# Reshaping a nanobody against an Enterobacterales toxin

The target was a toxin from Enterobacterales, or possibly one domain of it.

Target sequence: MYKLSGKAVEDFRGIYDYTLGKFGEEQADRYTDSLGIFLDTLSQMPEIGQDYDAIPEVKKIAFRFHTVYYVIRVDDILIARILHQLMEPRRHW

Starting nanobody: QVQLQESGGGLVQPGGSLRLSCAASGTFSSRYWNGWYRQAPGKERELVASIRSKNKAIYAESVEGRFTISRDNVKNTLYLQMNSLKPEDTAMYYCRDFKSKSWGQGTQVTVSS

Modelled complex:
Amino acid sequence: MYKLSGKAVEDFRGIYDYTLGKFGEEQADRYTDSLGIFLDTLSQMPEIGQDYDAIPEVKKIAFRFHTVYYVIRVDDILIARILHQLMEPRRHW
Amino acid sequence: QVQLQESGGGLVQPGGSLRLSCAASGTFSSRYWNGWYRQAPGKERELVASIRSKNKAIYAESVEGRFTISRDNVKNTLYLQMNSLKPEDTAMYYCRDFKSKSWGQGTQVTVSS
């Protein structure tokens, strides 16, 4: 299972709103539903992400136009951020 | 422009419950999220729960399983049911309508023994 940090909840909602404004509700639903499925799948094999060099213990993995940053915990993963691939990660943490 | 008014805050003991309400002067959009933010002293305002018209809701880990967001489109009111309250939940709580980008004035929740 996965959990969302407070910042990741805002990231997720922001992805929906951006996609809604640019591409409409159907695309916003599809993209964010797919993202949710991906996060659930990631929680089952969390070791597949790459180490994020800037922050110890954080892993990163790409999902389409976004990078998911997460931490592996004993019984789950914590999604720390979900940032657009063109954003500078250090300024948005 | 949509005006938002929060209510339902107060002082409560740990383990207690409160229900926050946010009355809107206009209609909430079924296509946009609405959310509850909170801000504790010395901390940044954070989104704790957000909801959209298809019964989709997302929660920050810190409140998941304890808080429930809901929206009544007939009454144009957003709710936050807060159960099993902890001292860490002490904050000013704000409602936001993401279409109009409006904020309410806030309602104080204080959890202390």
């Amino acid at each position: 299972m996965y959990k969302l940090s407070g910042k990741a909840v805002e990231d997720f909602r922001g992805i929906y709103d951006y996609t809604l404004g640019k591409f409409g509700e159907e695309q916003a639903d599809r993209y964010t539903d797919s993202l949710g499925i991906f996060l659930d799948t990631l929680s089952q094999m969390p070791e597949i992400g790459q180490d994020y060099d800037a922050i110890p213990e954080v892993k990163k993995i790409a999902f389409r136009f976004h990078t998911v940053y997460y931490v592996i915990r004993v019984d789950d993963i914590l999604i720390a951020r979900i940032l657009h691939q063109l954003m500078e990660p250090r300024r948005h943490w | 422009q949509v005006q938002l008014q929060e209510s339902g805050g107060g002082l409560v003991q740990p383990g207690g419950s409160l229900r926050l309400s946010c009355a809107a002067s206009g209609t909430f959009s079924s296509r946009y999220w609405n959310g509850w933010y909170r801000q504790a002293p010395g901390k940044e305002r954070e989104l704790v729960a957000s909801i959209r018209s298809k019964n989709k809701a997302i929660y920050a880990e810190s409140v998941e399983g304890r808080f429930t967001i809901s929206r009544d489109n007939v009454k144009n009111t957003l709710y936050l049911q807060m159960n099993s309250l902890k001292p860490e939940d002490t904050a000013m709580y704000y409602c936001r309508d993401f279409k109009s980008k409006s904020w309410g004035q806030g309602t104080q929740v204080t959890v202390s023994s």

The site was a mostly helical face, where the target's Val9, Phe12, Tyr16 and Leu20 lay among charged residues such as Glu10, Arg13, Asp29 and Asp33. Numbering is sequential along each chain, rather than by an antibody scheme.

All structures and effects on binding were computed, not measured. Each mutant was made from, and compared with, the best design so far, called the incumbent.

## W33Y, R52Y, S53G and I58A

This mutant was predicted to bind more weakly than the starting design and could not be placed reliably. CDR1 Trp33 had rested on the target's Arg13 and Tyr16. In CDR2, Arg52 had engaged target Tyr16 and Asp29, Ile58 had covered Val9 and Phe12, and Ser53 had no lasting contact. No single change could be blamed.

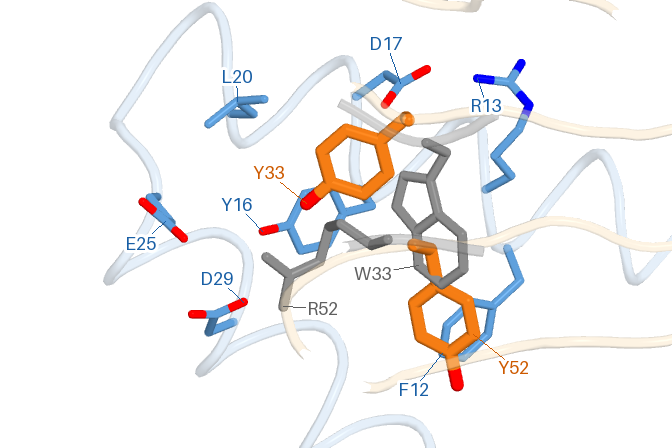
R52Y and W33Y near target Arg13, Tyr16 and Asp29, with old side chains gray, new ones orange and target residues blue. Dashes in these pictures mark polar contacts in a single prediction; some don't hold up in repeat predictions, and the text doesn't count them.

## R52Y and Y59Q

The predicted effect was positive, and this mutant became the incumbent. Binder position 52 traded a salt bridge to target Asp29 and a hydrogen bond to Tyr16 for ring packing against Phe12 and Tyr16, plausibly a better match for that aromatic patch. CDR2 position 59 only grazed target Leu4 and Val9 either way, while framework Leu47 lost contact with target Arg13.

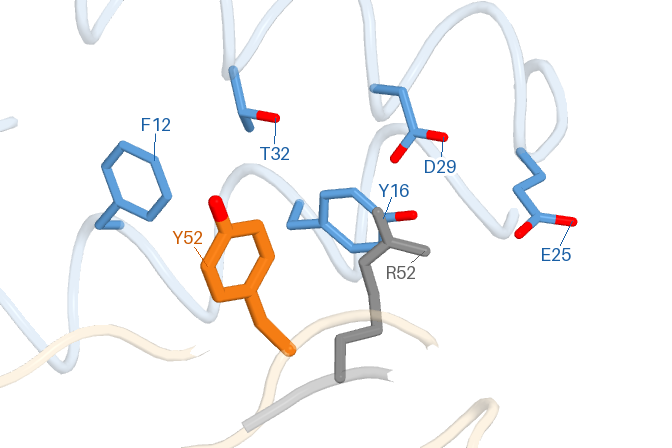
R52Y beside target Phe12, Tyr16 and Asp29.

## S50E and Y52K

Predicted binding was much weaker, with no dependable pose. The changes put one charge at CDR2 Ser50, which had skimmed target Arg13, and another in place of the ring on target Phe12 and Tyr16. Burying either could have been costly.

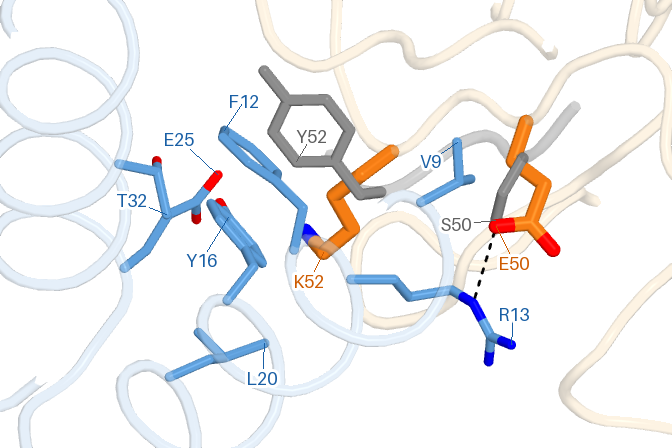
Y52K and S50E near target Phe12, Arg13 and Tyr16.

## Y52F and I58Q

The predicted effect was strongly negative, and the binding mode was unresolved. Binder position 52 kept its ring but lost its hydroxyl. Polar glutamine replaced Ile58, probably a poor match for the target's nonpolar Leu4, Val9 and Phe12.

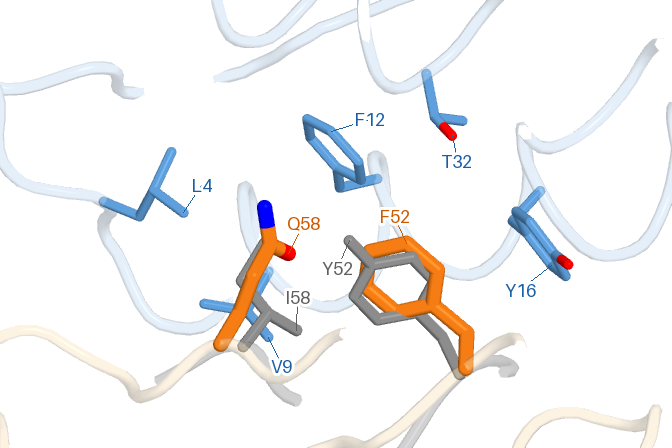
Y52F and I58Q near target Leu4, Val9, Phe12 and Tyr16.

## W33F, S53T, R96I and F98G

This mutant was predicted to bind more weakly. Binder Phe33 still met target Arg13 but no longer reached Tyr16, which Thr53 touched as serine had. In CDR3, Gly98 gave up packing on target Arg13, and Ile96 lost a faint contact with Glu10. The reduced packing was a likely cause.

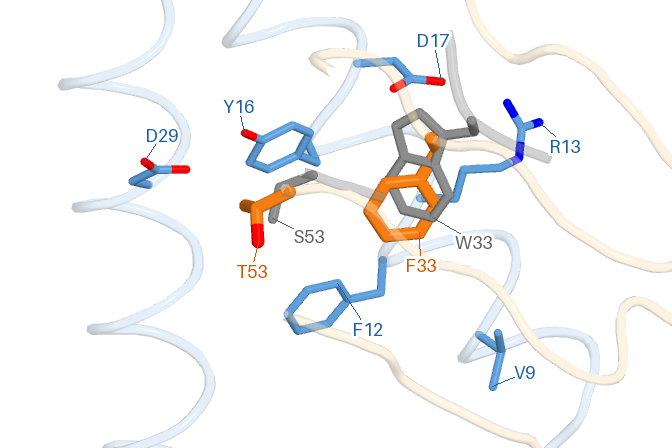
W33F and S53T near target Arg13 and Tyr16.

## Y52F and I58L

Weaker binding was predicted, and no convincing complex emerged. Both changes were conservative, so the target's Phe12 and its neighbors may have been sensitive to the missing hydroxyl, to leucine's different branching, or to both.

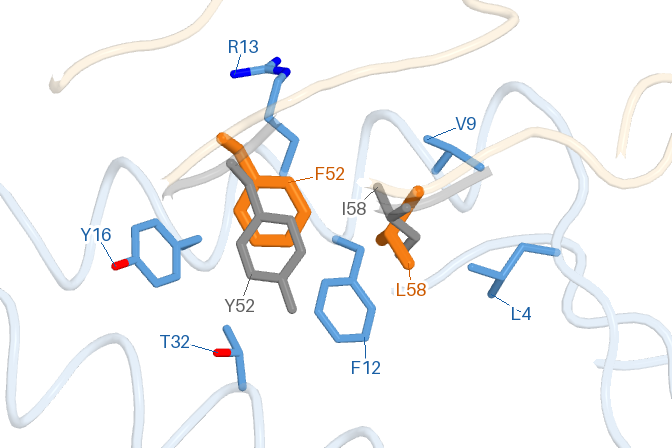
I58L and Y52F near target Val9, Phe12 and Tyr16.

## R31N, S50I, K56D and F98Y

The predicted effect was large and negative, leaving the pose uncertain. CDR2 Lys56 had formed a salt bridge with target Asp33, which aspartate would be expected to repel. The other changes affected the binder's Phe98 and Ser50, both by target Arg13, and CDR1 Arg31, which had brushed target Leu20.

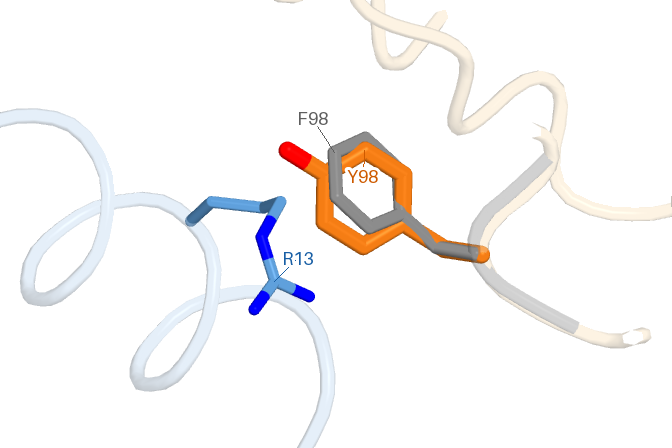
F98Y beside target Arg13.

## R31M and Q59E

This pair was predicted to weaken binding. Binder Met31 lost the light touch on target Leu20, while Glu59 stayed marginal to Leu4 and Val9. These small differences did not explain the result.

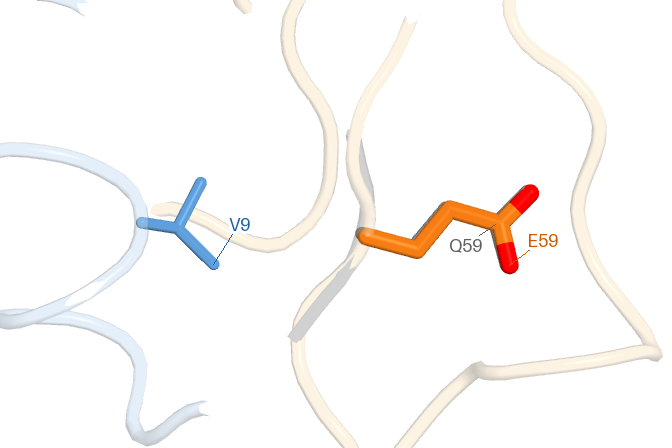
Q59E beside target Val9.

## R31K and S53G

The mutant was predicted to bind more weakly. Binder Lys31 still brushed target Leu20, but Gly53 lost serine's packing on target Tyr16. Neighboring Tyr52 also came off target Phe12, suggesting a looser CDR2 fit in this setting.

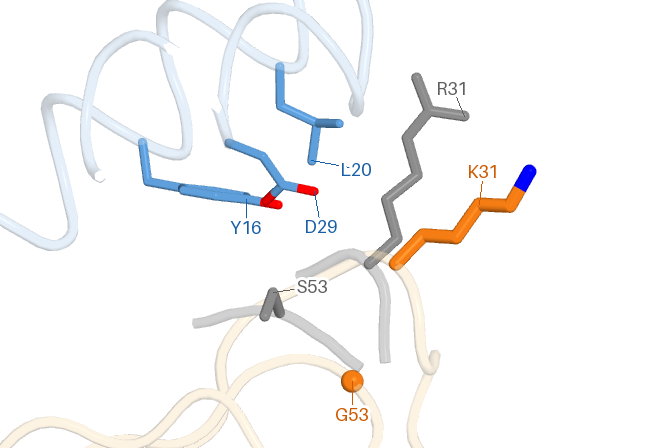
R31K and S53G near target Tyr16 and Leu20.

## S50N and Y52E

Predicted binding fell sharply, and the nanobody found no reliable position. Glutamate removed the ring that had lain on target Phe12 and Tyr16, and asparagine beside target Arg13 apparently did not compensate.

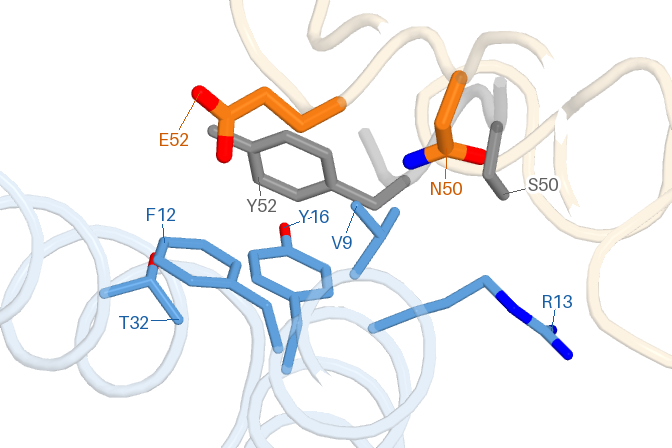
Y52E and S50N near target Phe12, Arg13 and Tyr16.

## Y52R and F98G

The predicted effect was negative, with the interface poorly defined. Restoring the binder's Arg52 and stripping Phe98 of its side chain removed two rings, one from target Phe12 and Tyr16 and the other from Arg13.

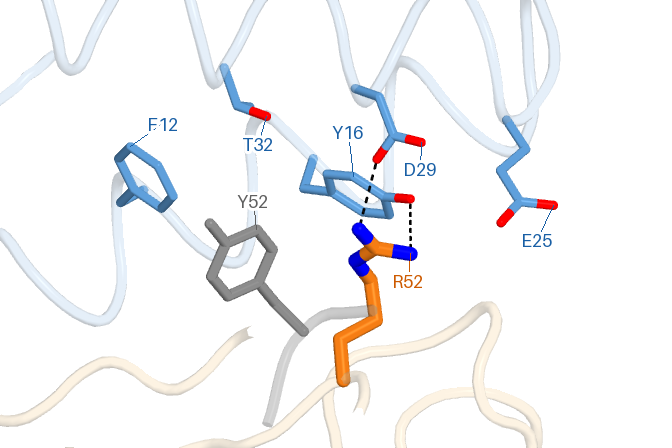
Y52R near target Phe12, Tyr16 and Asp29.

## K56A and F98Y

This mutant was predicted to bind far more weakly and yielded no trustworthy pose. Alanine could not retain the salt bridge to target Asp33, a plausible cause. However, both Lys56 mutants also added a hydroxyl to the ring on target Arg13, so the two effects were inseparable.

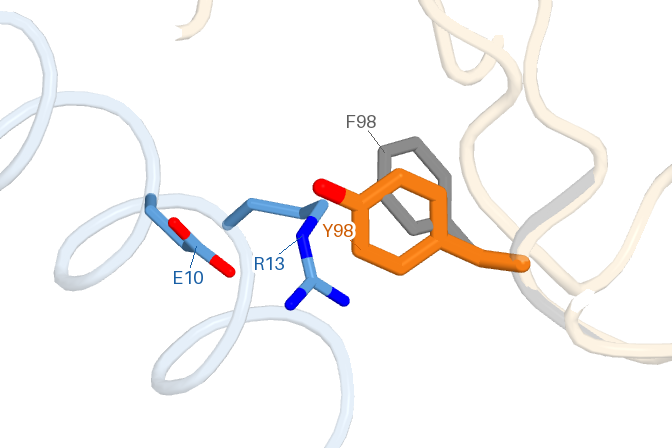
F98Y near target Glu10 and Arg13.

## R31L, Y32R, W33Y and S53G

The predicted effect was strongly positive, making this the new incumbent. In CDR1, Arg32 formed a salt bridge with target Glu25, where tyrosine had no lasting contact in the previous incumbent. Tyr33 left target Arg13, packed against Tyr16 and Leu20, and hydrogen-bonded to Asp17. Leu31 lost touch with the target, and Gly53 only skimmed its Tyr16.

The binder's Leu47 and Tyr52 gained packing on target Arg13, and Lys56 on Phe12, while Ile58 left Leu4. W33Y and S53G had both appeared in mutants with weaker predicted binding, so the gain probably depended on the combination.

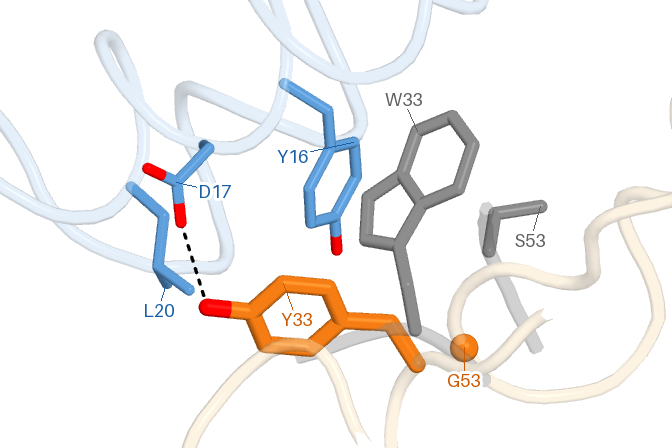
W33Y and S53G near target Tyr16, Asp17 and Leu20.

## S50Y and Y52E

The mutant was predicted to bind more weakly. Binder Tyr50 packed on target Val9 and Arg13, and both it and Tyr33 hydrogen-bonded to Arg13. Glu52 kept target Tyr16 and bonded to Thr32, but abandoned Phe12 and Arg13. Binder Lys56 lost target Phe12 and a hydrogen bond to the Asp29 backbone, and Ile58 lost Val9. The new bonds apparently did not repay these losses.

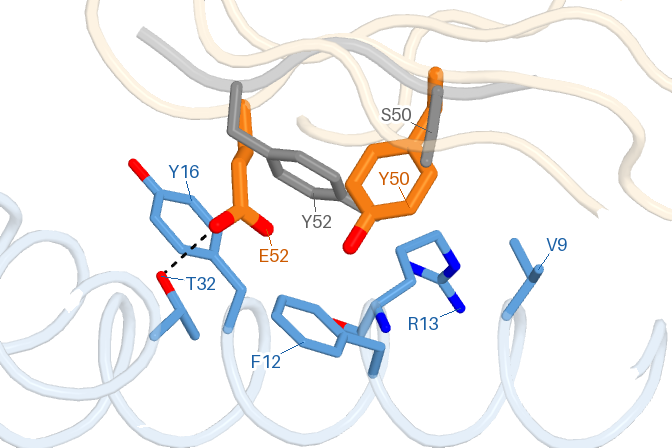
Y52E and S50Y near target Val9, Phe12, Arg13 and Thr32.

## Y52I and S100T

A large loss of binding was predicted. Binder Ile52 reached target Arg13 and Tyr16 but missed Phe12, and CDR3 position 100 stayed clear of the target. Binder Arg32 gained contacts with target Tyr16 and Glu25, but Tyr33 lost Tyr16 and Asp17, and Lys56 lost its backbone bond. The shorter side chain at 52 may have unsettled both loops.

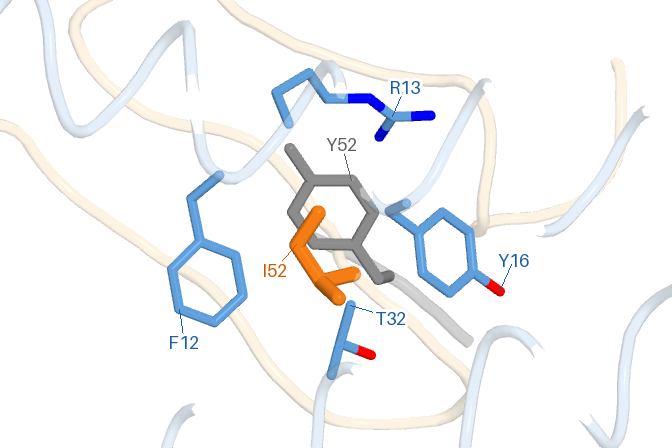
Y52I near target Phe12, Arg13 and Tyr16.

## Y33W and F98W

The predicted effect was strongly negative. Binder Trp33 lay on target Phe12, Arg13 and Tyr16, giving up Leu20 and Asp17, while Trp98 kept the contact with Arg13. Binder Ile58 regained target Leu4, but Tyr52 lost Arg13, and Lys56 lost Phe12 and its backbone bond. The bulkier rings seemed to restore the earlier fit.

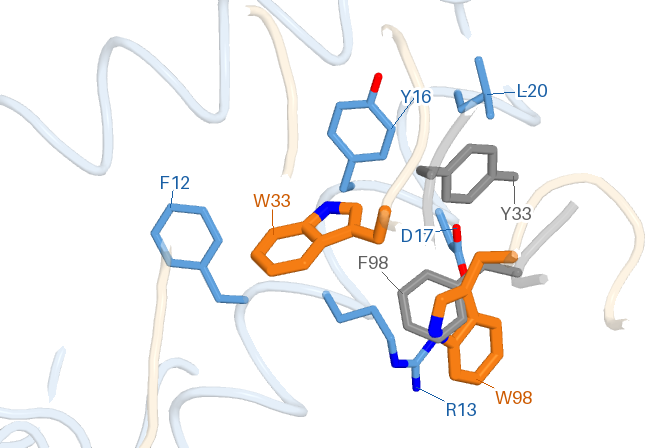
Y33W and F98W near target Phe12, Arg13 and Tyr16.

## Y33D and Y52W

This mutant was predicted to bind much more weakly. The binder's new Asp33 paired with target Arg13, but sat near the like-charged Asp17 and offered no ring for Tyr16 and Leu20. Trp52 covered target Phe12 and Tyr16 but not Arg13. Framework Tyr37 lost its hydrogen bond to target Glu10, and Lys56 again lost Phe12 and its backbone bond.

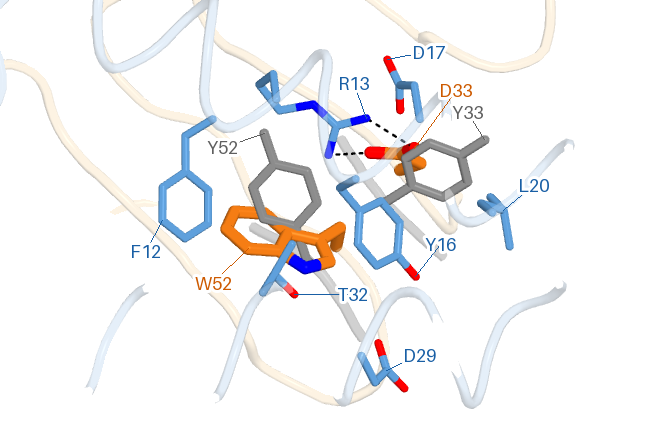
Y52W and Y33D near target Phe12, Arg13, Tyr16 and Asp17.

## Y52M and R96Q

Predicted binding dropped steeply, although binder Met52 kept all three of tyrosine's partners and Gln96 removed a positive charge near target Arg13. The binder's Tyr33 and Tyr37 lost their hydrogen bonds to target Asp17 and Glu10, and Lys56 moved from target Phe12 to Thr32. A flexible chain may have supported the interface less well than a ring.

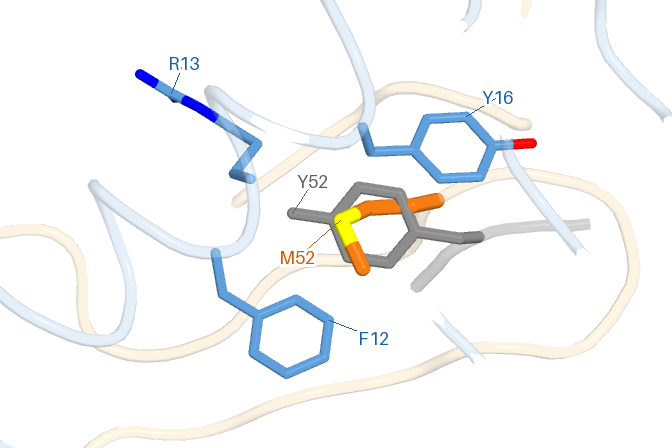
Y52M beside target Phe12, Arg13 and Tyr16.

## I58V and Q59Y

The mutant was predicted to bind more tightly and became the incumbent. Binder Val58 kept target Phe12 but lost Val9, and the restored Tyr59 only grazed Leu4 and Val9. The contacts offered no clear reason for the gain.

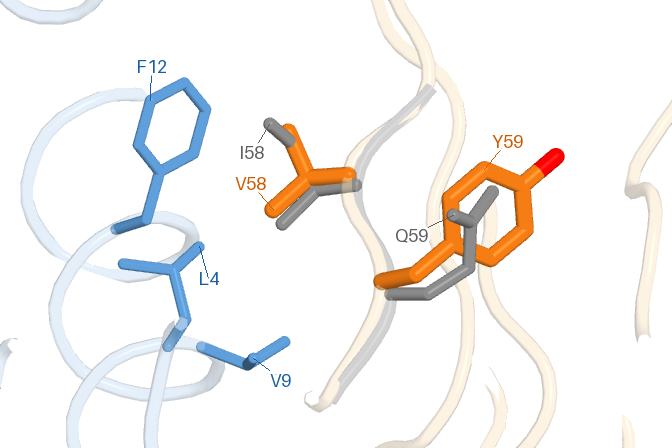
I58V and Q59Y near target Leu4, Val9 and Phe12.

## The resulting design

That mutant was the best overall, with a confidently modelled interface and much tighter predicted binding than the start. It carried R31L, Y32R, W33Y, R52Y, S53G and I58V.

Final sequence: QVQLQESGGGLVQPGGSLRLSCAASGTFSSLRYNGWYRQAPGKERELVASIYGKNKAVYAESVEGRFTISRDNVKNTLYLQMNSLKPEDTAMYYCRDFKSKSWGQGTQVTVSS

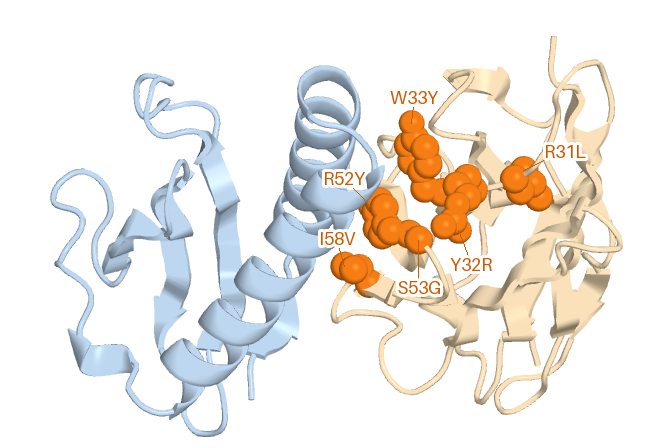
The whole final complex, with the target pale blue, the binder pale orange and side chains that differ from the start as orange spheres.

## What this target wants

The predictions favored aromatic packing at the center: binder Tyr52 on target Phe12, Arg13 and Tyr16, Tyr33 on Tyr16 and Leu20, and Phe98 on Arg13. A small, branched, nonpolar residue suited binder position 58, beside target Phe12.

Around that core, they favored complementary charges, with binder Arg32 facing target Glu25 and Lys56 facing Asp33. Lys56 also hydrogen-bonded to target Thr32 and the Asp29 backbone. The framework contributed too, though it was never varied: Tyr37 bonded to target Glu10, Leu47 packed on Val9 and Arg13, Glu61 paired with Arg73 and the Leu4 backbone, and Glu64 paired with Lys3.

The predictions argued against replacing the binder's Tyr52, Lys56 or Phe98, against acidic residues at 33 or 56, and against returning to tryptophan at 33 once CDR1 was reshaped. Every mutant combined changes, so these remain inferred preferences rather than isolated effects.